User: What surface does this antibody Fv cover on TusC from Salmonella typhi?

Target: MKRIAFVFSTAPHGSASGREGLDALLATSALTEALGVFFISDGVFQLLPGQKPDAVLARDYIATFKLFDLYDIDQCWICAASLRERGLENVNFVVNATPLEPVALRRELGNYDVILRF

Starting Fv: VH: QVQLVQSGAEVKKPGASVKVSCKASGYTFTDYYMHWVRQAPGQGLEWMGYIDPKDGKTKYHQNFKDRVTMTRDTSISTAYMELSRLRSDDTAVYYCARESSKGGSSDILVYWGQGTTVTVSS VL: DIVMSQSPSSLSASVGDRVTITCKSSQSLLDEFSGKNLLAWYQQKPGKSPKLLIYWASTLQSGVPDRFSGSGSGTDFTLTISSLQPEDFATYYCQQDLTGWTFGQGTKLEIK

Structure prediction before any mutation:
Amino acid sequence: MKRIAFVFSTAPHGSASGREGLDALLATSALTEALGVFFISDGVFQLLPGQKPDAVLARDYIATFKLFDLYDIDQCWICAASLRERGLENVNFVVNATPLEPVALRRELGNYDVILRF
Amino acid sequence: QVQLVQSGAEVKKPGASVKVSCKASGYTFTDYYMHWVRQAPGQGLEWMGYIDPKDGKTKYHQNFKDRVTMTRDTSISTAYMELSRLRSDDTAVYYCARESSKGGSSDILVYWGQGTTVTVSS
Amino acid sequence: DIVMSQSPSSLSASVGDRVTITCKSSQSLLDEFSGKNLLAWYQQKPGKSPKLLIYWASTLQSGVPDRFSGSGSGTDFTLTISSLQPEDFATYYCQQDLTGWTFGQGTKLEIK
């Protein structure tokens, strides 16, 4: 059984890449539990609550959070160094992501057979 | 002040084993990974593996994984490297080296022991 | 393993000279998690353990003289000594820590 990593490295408001990655993640999670989710660099902004010019975007983030819980997506990591560089160390994110330092993240990613980047 | 003090020189015959110690002081021993690196006479540096002193988990380079054992004793802040089935080409200086940061923010090898010369000859 | 190739294997230079040593990796050393190029430079004098000079390709280690500098990214890296001093006689190694810990073969610097 192949383990699949989803790596989010881009901000939510400058590209469709993050949304495409979330769609692919949720579709894949319906088929397998052997997946992991990584938020690095500007991808850490994907998890911030309240990033909206309107209420529809806020509902999209809430829906994503509920789907993580519903599909039991619990292998979710966020880069602690990326958080420090952006002043986000004490922010509550919409999903539970375990902060890891860059060395620990590289070691964790090494446990995956397929890596998809967004 | 961080110090890594290694055990003294060893002379061994082929087929024997050697166990090198590395006593750490000046920091919290269990907070930082410890690496082992060797250097044959006139040659470059060769990474052998590391140990996480907190739980004893190790990672070995493929070239050594069937002959090397890395352990530690947290009560005396000491790491050990044992190399078995010694050959003449295992003659080298063996170094312990500590990572720069706890928690894995970087794994740069900053603090080095003085080295332990192991000579393997018949 | 990522292969690290240094050039030249040895060189001789005079006190005050500018010296350049290159290091080439078989694949990119850019770490997507930290955004750093995971390339270090070490100095080793005979009978001594290695001493870290440069990490993350260009960051000077504390206590290292500023005549040492590092540059480069991806696969191509350079260590520069801007004004060579007598105490700089040593062998220099590059090292990557992106996947494993692989050292270059070394560059021996001799002072004329």
């Amino acid at each position: 059984m192949k383990r699949i990593a989803f790596v989010f490295s881009t901000a939510p408001h400058g590209s469709a890449s993050g949304r495409e990655g979330l769609d692919a993640l949720l579709a894949t999670s319906a088929l397998t539990e052997a997946l992991g989710v990584f938020f690095i660099s500007d991808g850490v902004f994907q998890l911030l609550p309240g990033q909206k010019p309107d209420a529809v975007l806020a509902r999209d983030y809430i829906a994503t959070f509920k789907l993580f819980d519903l599909y039991d997506i619990d292998q979710c990591w966020i880069c602690a160094a990326s958080l420090r560089e952006r002043g986000l160390e004490n922010v509550n994110f919409v999903v539970n992501a375990t902060p890891l330092e860059p060395v620990a993240l590289r070691r964790e990613l090494g446990n995956y057979d397929v890596i998809l980047r967004f | 002040q961080v110090q890594l003090v290694q055990s003294g020189a060893e002379v061994k015959k082929p087929g024997a084993s050697v166990k090198v110690s590395c006593k750490a002081s000046g920091y919290t021993f269990t907070d930082y990974y410890m690496h082992w690196v060797r250097q044959a006479p006139g040659q470059g540096l060769e990474w052998m593996g590391y140990i996480d002193p907190k739980d004893g988990k190790t990672k070995y380079h493929q070239n050594f994984k069937d002959r090397v054992t890395m352990t530690r004793d947290t009560s005396i802040s000491t790491a050990y490297m044992e190399l078995s089935r010694l050959r003449s080409d295992d003659t080298a200086v063996y170094y312990c080296a500590r990572e720069s940061s706890k928690g894995g923010s970087s794994d740069i090898l900053v603090y080095w022991g003085q080295g332990t010369t192991v000579t393997v000859s018949s | 393993d990522i292969v690290m190739s240094q050039s030249p294997s040895s060189l001789s230079a005079s006190v005050g000279d500018r010296v350049t040593i290159t290091c080439k990796s078989s694949q990119s050393l850019l770490d997507e998690f930290s955004g750093k190029n995971l390339l270090a430079w070490y100095q080793q004098k005979p009978g001594k353990s290695p001493k870290l000079l440069i990490y993350w390709a260009s960051t000077l280690q504390s206590g290292v003289p500023d005549r040492f500098s590092g540059s480069g990214s991806g696969t191509d890296f350079t260590l520069t000594i801007s004004s060579l001093q007598p105490e700089d006689f040593a062998t220099y190694y590059c090292q990557q820590d992106l996947t494993g810990w692989t050292f270059g073969q070394g560059t021996k610097l001799e002072i004329k």

Reply: It mainly covers a helix where nonpolar Pro102, Val103, Leu105 and Leu109 lie beside positively charged Arg106 and Arg107, along with nearby Ile40 and Arg117. All structures and binding effects here are computed predictions, not experimental measurements.

HC and LC mark the binder's heavy and light chains, and residues without either label belong to TusC. Numbering runs sequentially along each chain.

User: What happens with HC Gly103 to His, LC Leu98 to Gln and LC Trp101 to Asp?

Reply: The original residues graze Glu101, Arg106 and Arg107, respectively. Predicted affinity falls sharply, so the start remains the running best. No reliable bound arrangement emerges. Replacing a large aromatic with a charge may disturb loop packing, but the substitutions cannot be separated.

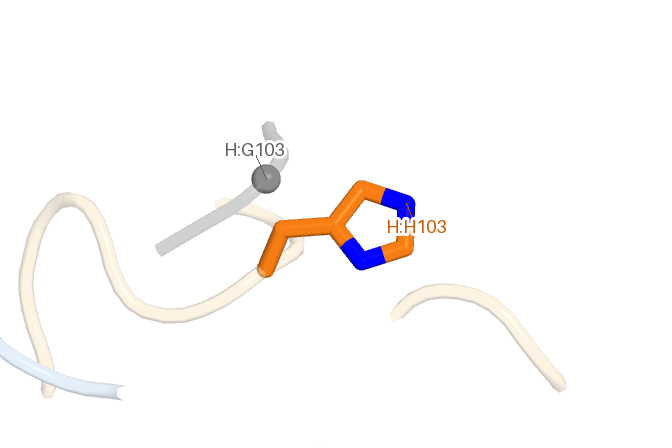
HC Gly103 to His is shown with the old residue gray and the new orange; target residues, otherwise blue, are too distant to appear. These views use one predicted model apiece and draw its polar contacts as dashes; the discussion ignores those that don't recur across predictions.

User: What about HC Ser105 to Glu, HC Ser106 to Thr and LC Asp97 to Glu?

Reply: HC Ser105 rests against Glu101, while the other two brush Val103 and Arg106, respectively. The design slightly outperforms in silico and becomes the running best. HC Glu105 forms a salt bridge with Arg84, a benefit perhaps tempered by the nearby negative Glu101. The other two contacts stay faint.

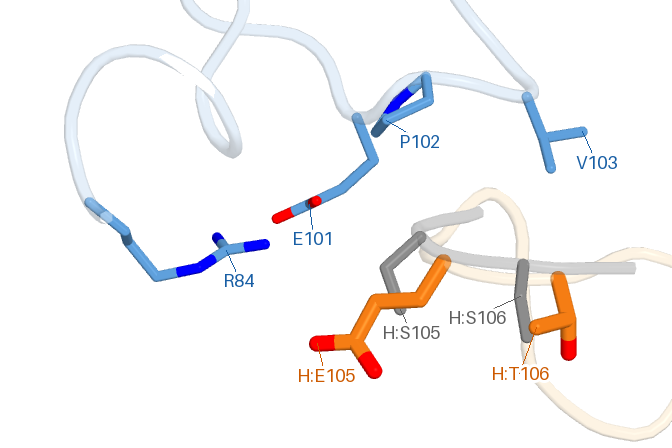
HC Ser105 to Glu and HC Ser106 to Thr appear with Arg84, Glu101, Pro102 and Val103.

User: And HC Gly103 to Thr, HC Asp107 to Ala and LC Gly100 to Leu?

Reply: HC Gly103 skims Glu101 and Ala104, HC Asp107 touches Val103 and pairs with Arg106 and Arg107, and LC Gly100 has no lasting contact. Predicted affinity is about level, so none is kept. HC Ala107 retains Val103 but loses the salt bridges. A new one between LC Glu97 and Arg106 may compensate.

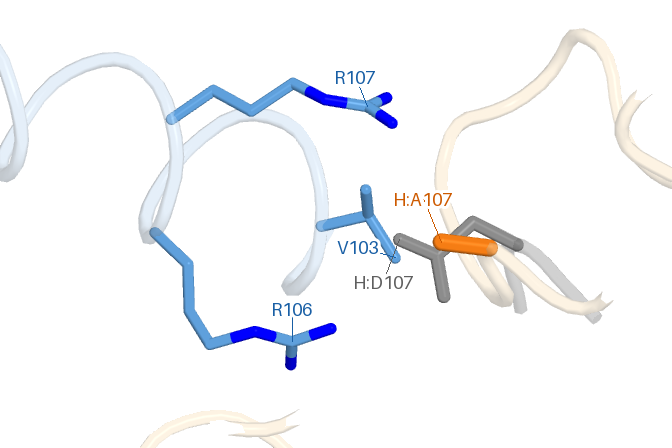
HC Asp107 to Ala appears with Val103, Arg106 and Arg107.

User: How do HC Gly103 to Ala, HC Gly104 to Tyr and LC Glu32 to Ile fare?

Reply: Beside the lightly engaged HC Gly103, HC Gly104 hydrogen-bonds to Val103, backbone to backbone. LC Glu32 lies against Ile40 and pairs with Arg117. The design underperforms in silico and is dropped. HC Tyr104 keeps the bond and adds packing against Val103 and Ala104, but LC Ile32 cannot form the salt bridge, and LC Ser34 leaves Pro102. Those losses may outweigh the added packing.

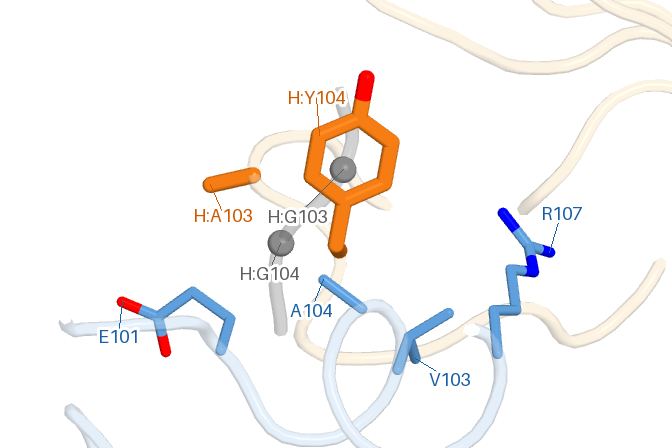
HC Gly104 to Tyr and HC Gly103 to Ala appear with Glu101, Val103, Ala104 and Arg107.

User: What of HC Asp107 to Ala with LC Gly35 to Arg?

Reply: The aspartate engages Val103, Arg106 and Arg107, while the glycine has no regular partner. The design roughly ties by the score and is not kept. LC Glu97 again pairs with Arg106, possibly offsetting the lost salt bridges, while LC Arg35 sits near the similarly charged Arg86.

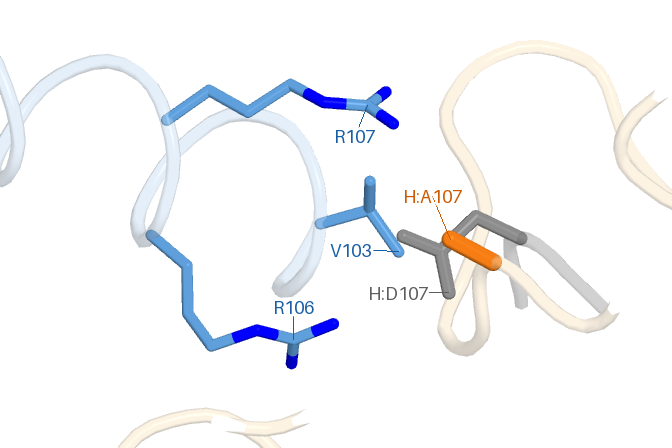
HC Asp107 to Ala is drawn beside Val103, Arg106 and Arg107.

User: And HC Lys102 to Ser, HC Gly103 to Thr and HC Asp107 to Ala?

Reply: The lysine has no stable contact, the glycine grazes Glu101 and Ala104, and the aspartate meets Val103, Arg106 and Arg107. Predicted affinity rises, making this the running best. HC Ala107 stays against Val103, and no new contact explains the gain. The latter two substitutions gave no gain alongside LC Gly100 to Leu, so removing a positive charge facing an arginine-rich target may contribute.

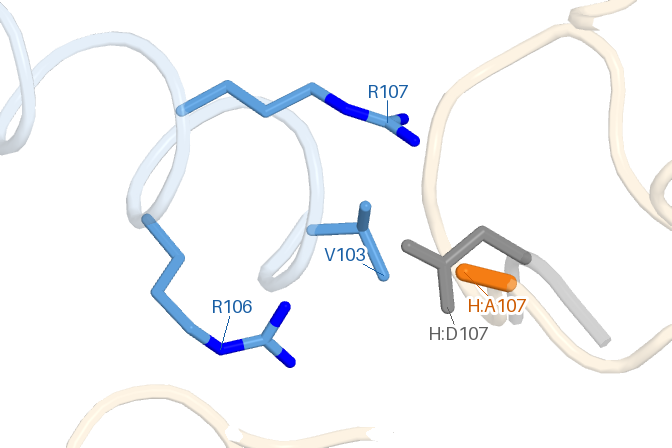
Val103, Arg106 and Arg107 are shown with HC Asp107 to Ala.

User: What do HC Tyr33 to Phe and HC Glu105 to Asp do?

Reply: The tyrosine leans on Arg107, and the glutamate pairs with Arg84 near Glu101. This design is inferior by the score and is set aside. HC Phe33 still meets Arg107, but HC Asp105 lies against Glu101 without the salt bridge, suggesting that the shorter acid cannot reach Arg84.

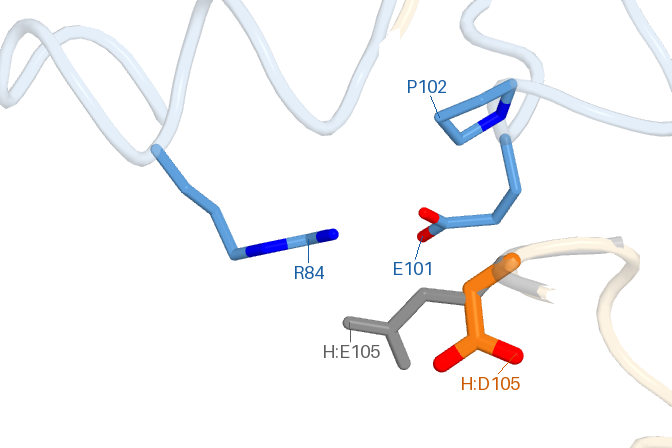
HC Glu105 to Asp appears with Arg84, Glu101 and Pro102.

User: How about HC Asp52 to Asn, HC Thr103 to Gly and HC Ala107 to Gly?

Reply: The aspartate has no consistent partner, the threonine brushes Glu101 and Ala104, and the alanine sits against Val103. Predicted affinity falls, and the running best stands. HC Gly107 scarcely reaches Val103, although LC Leu38 and LC Glu97 gain contacts with Arg106. Two extra glycines may loosen the loop as well as reduce packing.

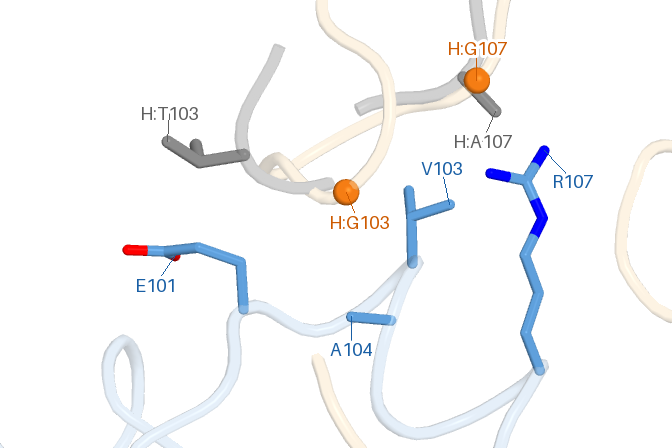
HC Thr103 to Gly and HC Ala107 to Gly appear with Glu101, Val103, Ala104 and Arg107.

User: And HC Asp55 to Asn, HC Ala107 to Tyr and LC Leu98 to Gly?

Reply: The aspartate makes no lasting contact, the alanine meets Val103, and the leucine skims Arg106. The design greatly underperforms in silico and is discarded. Its placement is uncertain, so crowding by the tyrosine is only a possible cause.

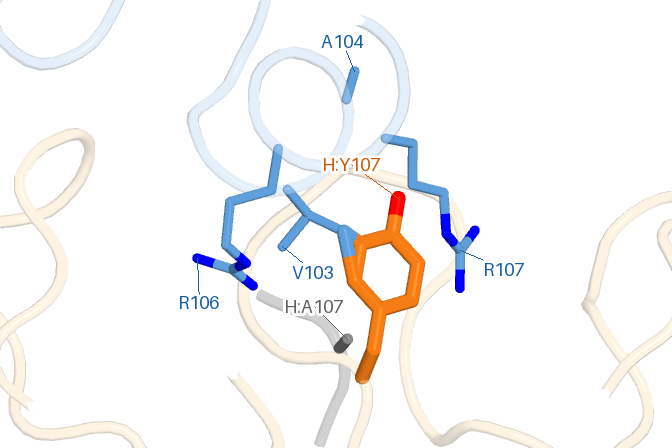
HC Ala107 to Tyr appears with Val103, Ala104, Arg106 and Arg107.

User: What follows from HC Thr103 to Tyr, HC Gly104 to Phe and HC Glu105 to Ile?

Reply: This stretch grazes Glu101 and Ala104, bonds to the Val103 backbone and pairs with Arg84. Predicted affinity falls steeply, and nothing carries forward. No dependable complex emerges. Isoleucine cannot form the salt bridge, and three bulky neighbours may distort the loop.

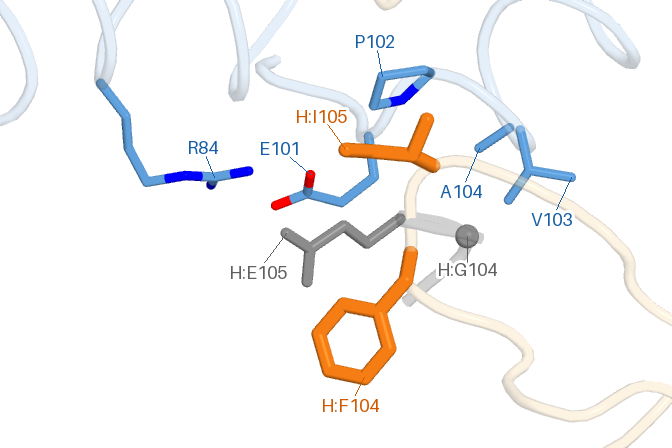
HC Glu105 to Ile and HC Gly104 to Phe appear with Arg84 and Glu101 through Ala104.

User: What about HC Glu105 to His and LC Phe33 to Val?

Reply: The glutamate pairs with Arg84, and the phenylalanine nestles among Ile40, Pro102, Leu105, Arg106 and Leu109. The design is far inferior by the score and is dropped. The binding geometry is unresolved, but valine probably cannot fill the ring's space, and histidine lacks the negative charge.

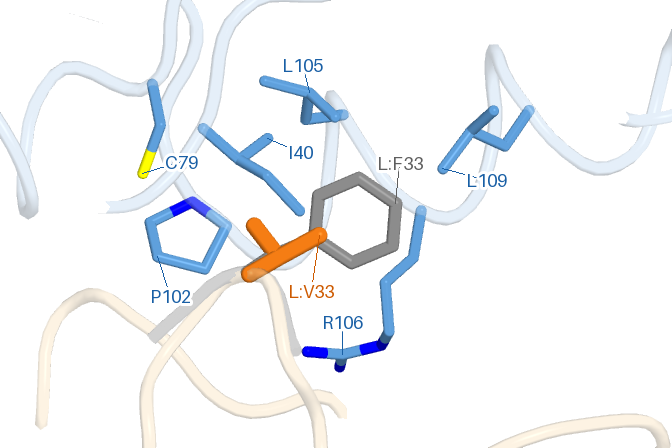
LC Phe33 to Val appears with Ile40, Cys79, Pro102, Leu105, Arg106 and Leu109.

User: And HC Glu99 to Asp, HC Ala107 to Arg and LC Phe33 to Asp?

Reply: The glutamate forms a salt bridge with Arg107, the alanine touches Val103, and the phenylalanine covers the nonpolar patch around Leu105. Predicted affinity falls heavily, leaving the running best in place. The Fv has no trustworthy placement. An acid on a greasy patch and an arginine among arginines are both plausible liabilities.

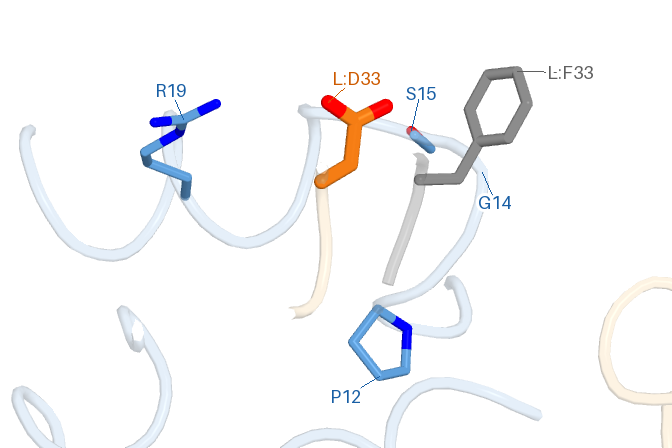
LC Phe33 to Asp appears with Pro12, Gly14, Ser15 and Arg19, with the old binder overlaid on the new pose.

User: How do HC Gly104 to Ile, LC Ser34 to Leu and LC Glu97 to Asp fare?

Reply: The glycine bonds to the Val103 backbone, the serine rests on Pro102, and the glutamate brushes Arg106. The design underperforms by a wide margin in silico and is not kept. New contacts cannot be assigned reliably, though the larger side chains may crowd the start of the helix.

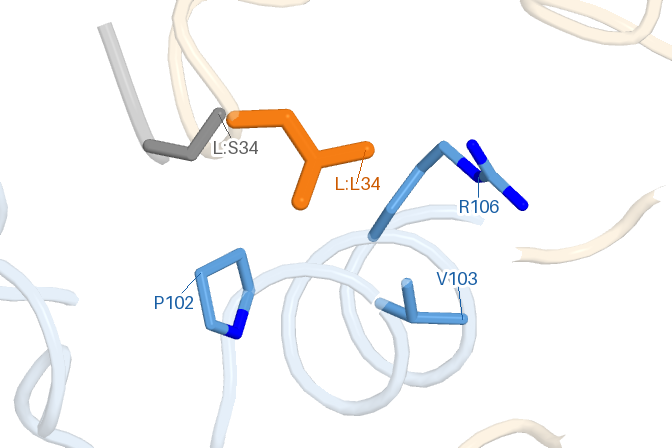
LC Ser34 to Leu appears with Pro102, Val103 and Arg106.

User: What of HC Asp52 to Asn with LC Gly35 to Arg?

Reply: Neither original residue consistently touches TusC. Predicted affinity hardly moves, so the running best stays. LC Arg35 grazes Ser41 and LC Glu97 pairs with Arg106, without evident net benefit.

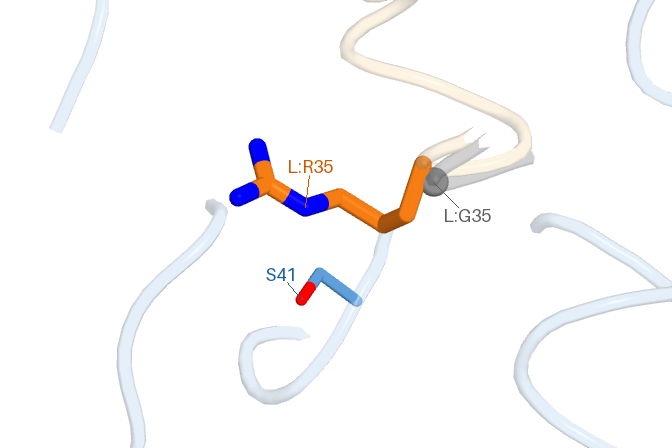
LC Gly35 to Arg is drawn beside Ser41.

User: And HC Ile108 to Asp with LC Leu38 to Val?

Reply: The isoleucine has no stable target contact, and the leucine just reaches Arg106. The design is superior by the score and becomes the running best. Contacts at both positions are essentially unchanged and do not explain this. Added negative charge might suit the basic surface, but neither substitution is tested alone.

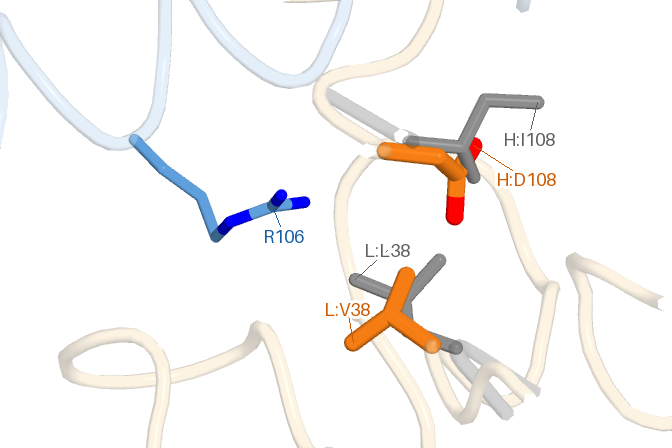
LC Leu38 to Val and HC Ile108 to Asp appear with Arg106.

User: What happens with HC Pro53 to Asp and HC Thr103 to Pro?

Reply: The proline has no regular target partner, and the threonine skims Glu101 and Ala104. Predicted affinity falls sharply, so both substitutions are dropped. HC Pro103 still grazes Glu101, while HC Glu105 loses contact with that residue. These small shifts explain little; removing one proline and adding another may reshape the loops.

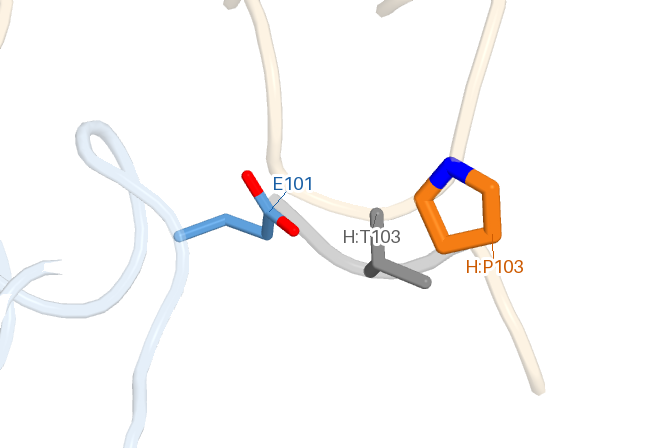
HC Thr103 to Pro is shown beside Glu101.

User: How about HC Tyr33 to Asp, HC Gly104 to Asn and HC Ala107 to Phe?

Reply: The tyrosine lies against Arg107, while the glycine and alanine hold Val103 through backbone bonding and packing. The design is far inferior by the score and is discarded. No convincing bound structure emerges, perhaps because it loses the ring against Arg107 and crowds Val103.

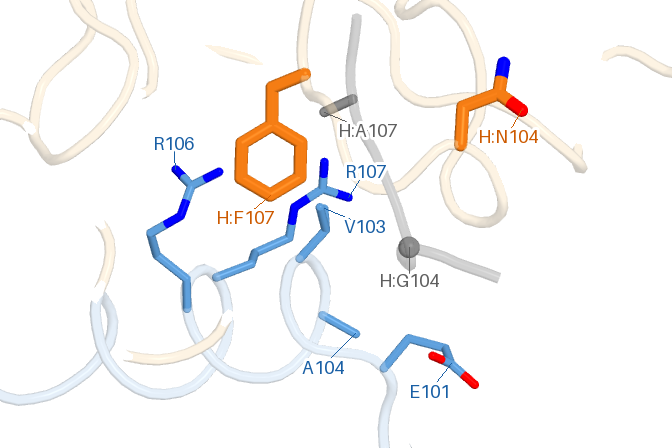
HC Ala107 to Phe and HC Gly104 to Asn appear with Glu101, Val103, Ala104, Arg106 and Arg107.

User: Which design is best overall?

Reply: It is this Fv: VH: QVQLVQSGAEVKKPGASVKVSCKASGYTFTDYYMHWVRQAPGQGLEWMGYIDPKDGKTKYHQNFKDRVTMTRDTSISTAYMELSRLRSDDTAVYYCARESSSTGETADLVYWGQGTTVTVSS VL: DIVMSQSPSSLSASVGDRVTITCKSSQSLLDEFSGKNVLAWYQQKPGKSPKLLIYWASTLQSGVPDRFSGSGSGTDFTLTISSLQPEDFATYYCQQELTGWTFGQGTKLEIK

It carries HC Lys102 to Ser, HC Gly103 to Thr, HC Ser105 to Glu, HC Ser106 to Thr, HC Asp107 to Ala, HC Ile108 to Asp, LC Leu38 to Val and LC Asp97 to Glu. It far outperforms the start in silico, with moderate confidence in the modelled interface.

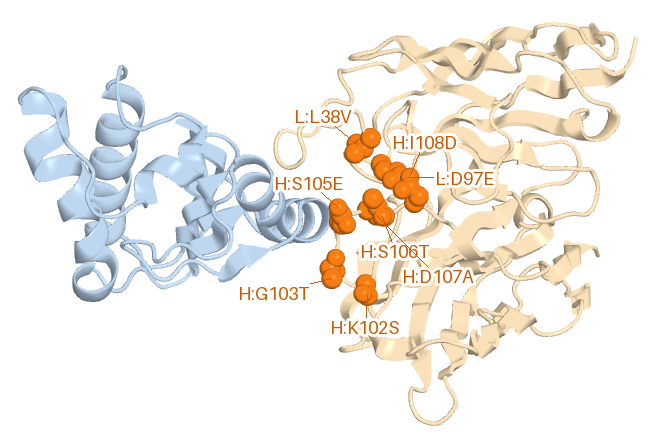
The final complex shows TusC in pale blue and the binder in pale orange, with substituted side chains as orange spheres.

User: What does this target want from a binder?

Reply: The predictions favor an aromatic ring at LC Phe33 on the nonpolar patch, and acids facing the arginines: LC Asp31 with Arg106, LC Glu32 with Arg117, HC Glu99 with Arg107, and HC Glu105, rather than the shorter aspartate, with Arg84. HC Tyr33 and HC Tyr50 lie against Arg107, the latter adding a hydrogen bond.

They also favor small residues against the helix: HC Gly104 for backbone bonding, HC Ala107 against Val103 and LC Ser34 against Pro102. Not every salt bridge appears necessary, since the best design does without those of HC Asp107.

They disfavor bulk at those small positions, losing the LC Phe33 ring, and moving prolines within the HC loops. Because the substitutions come in groups, each of these preferences remains an inference.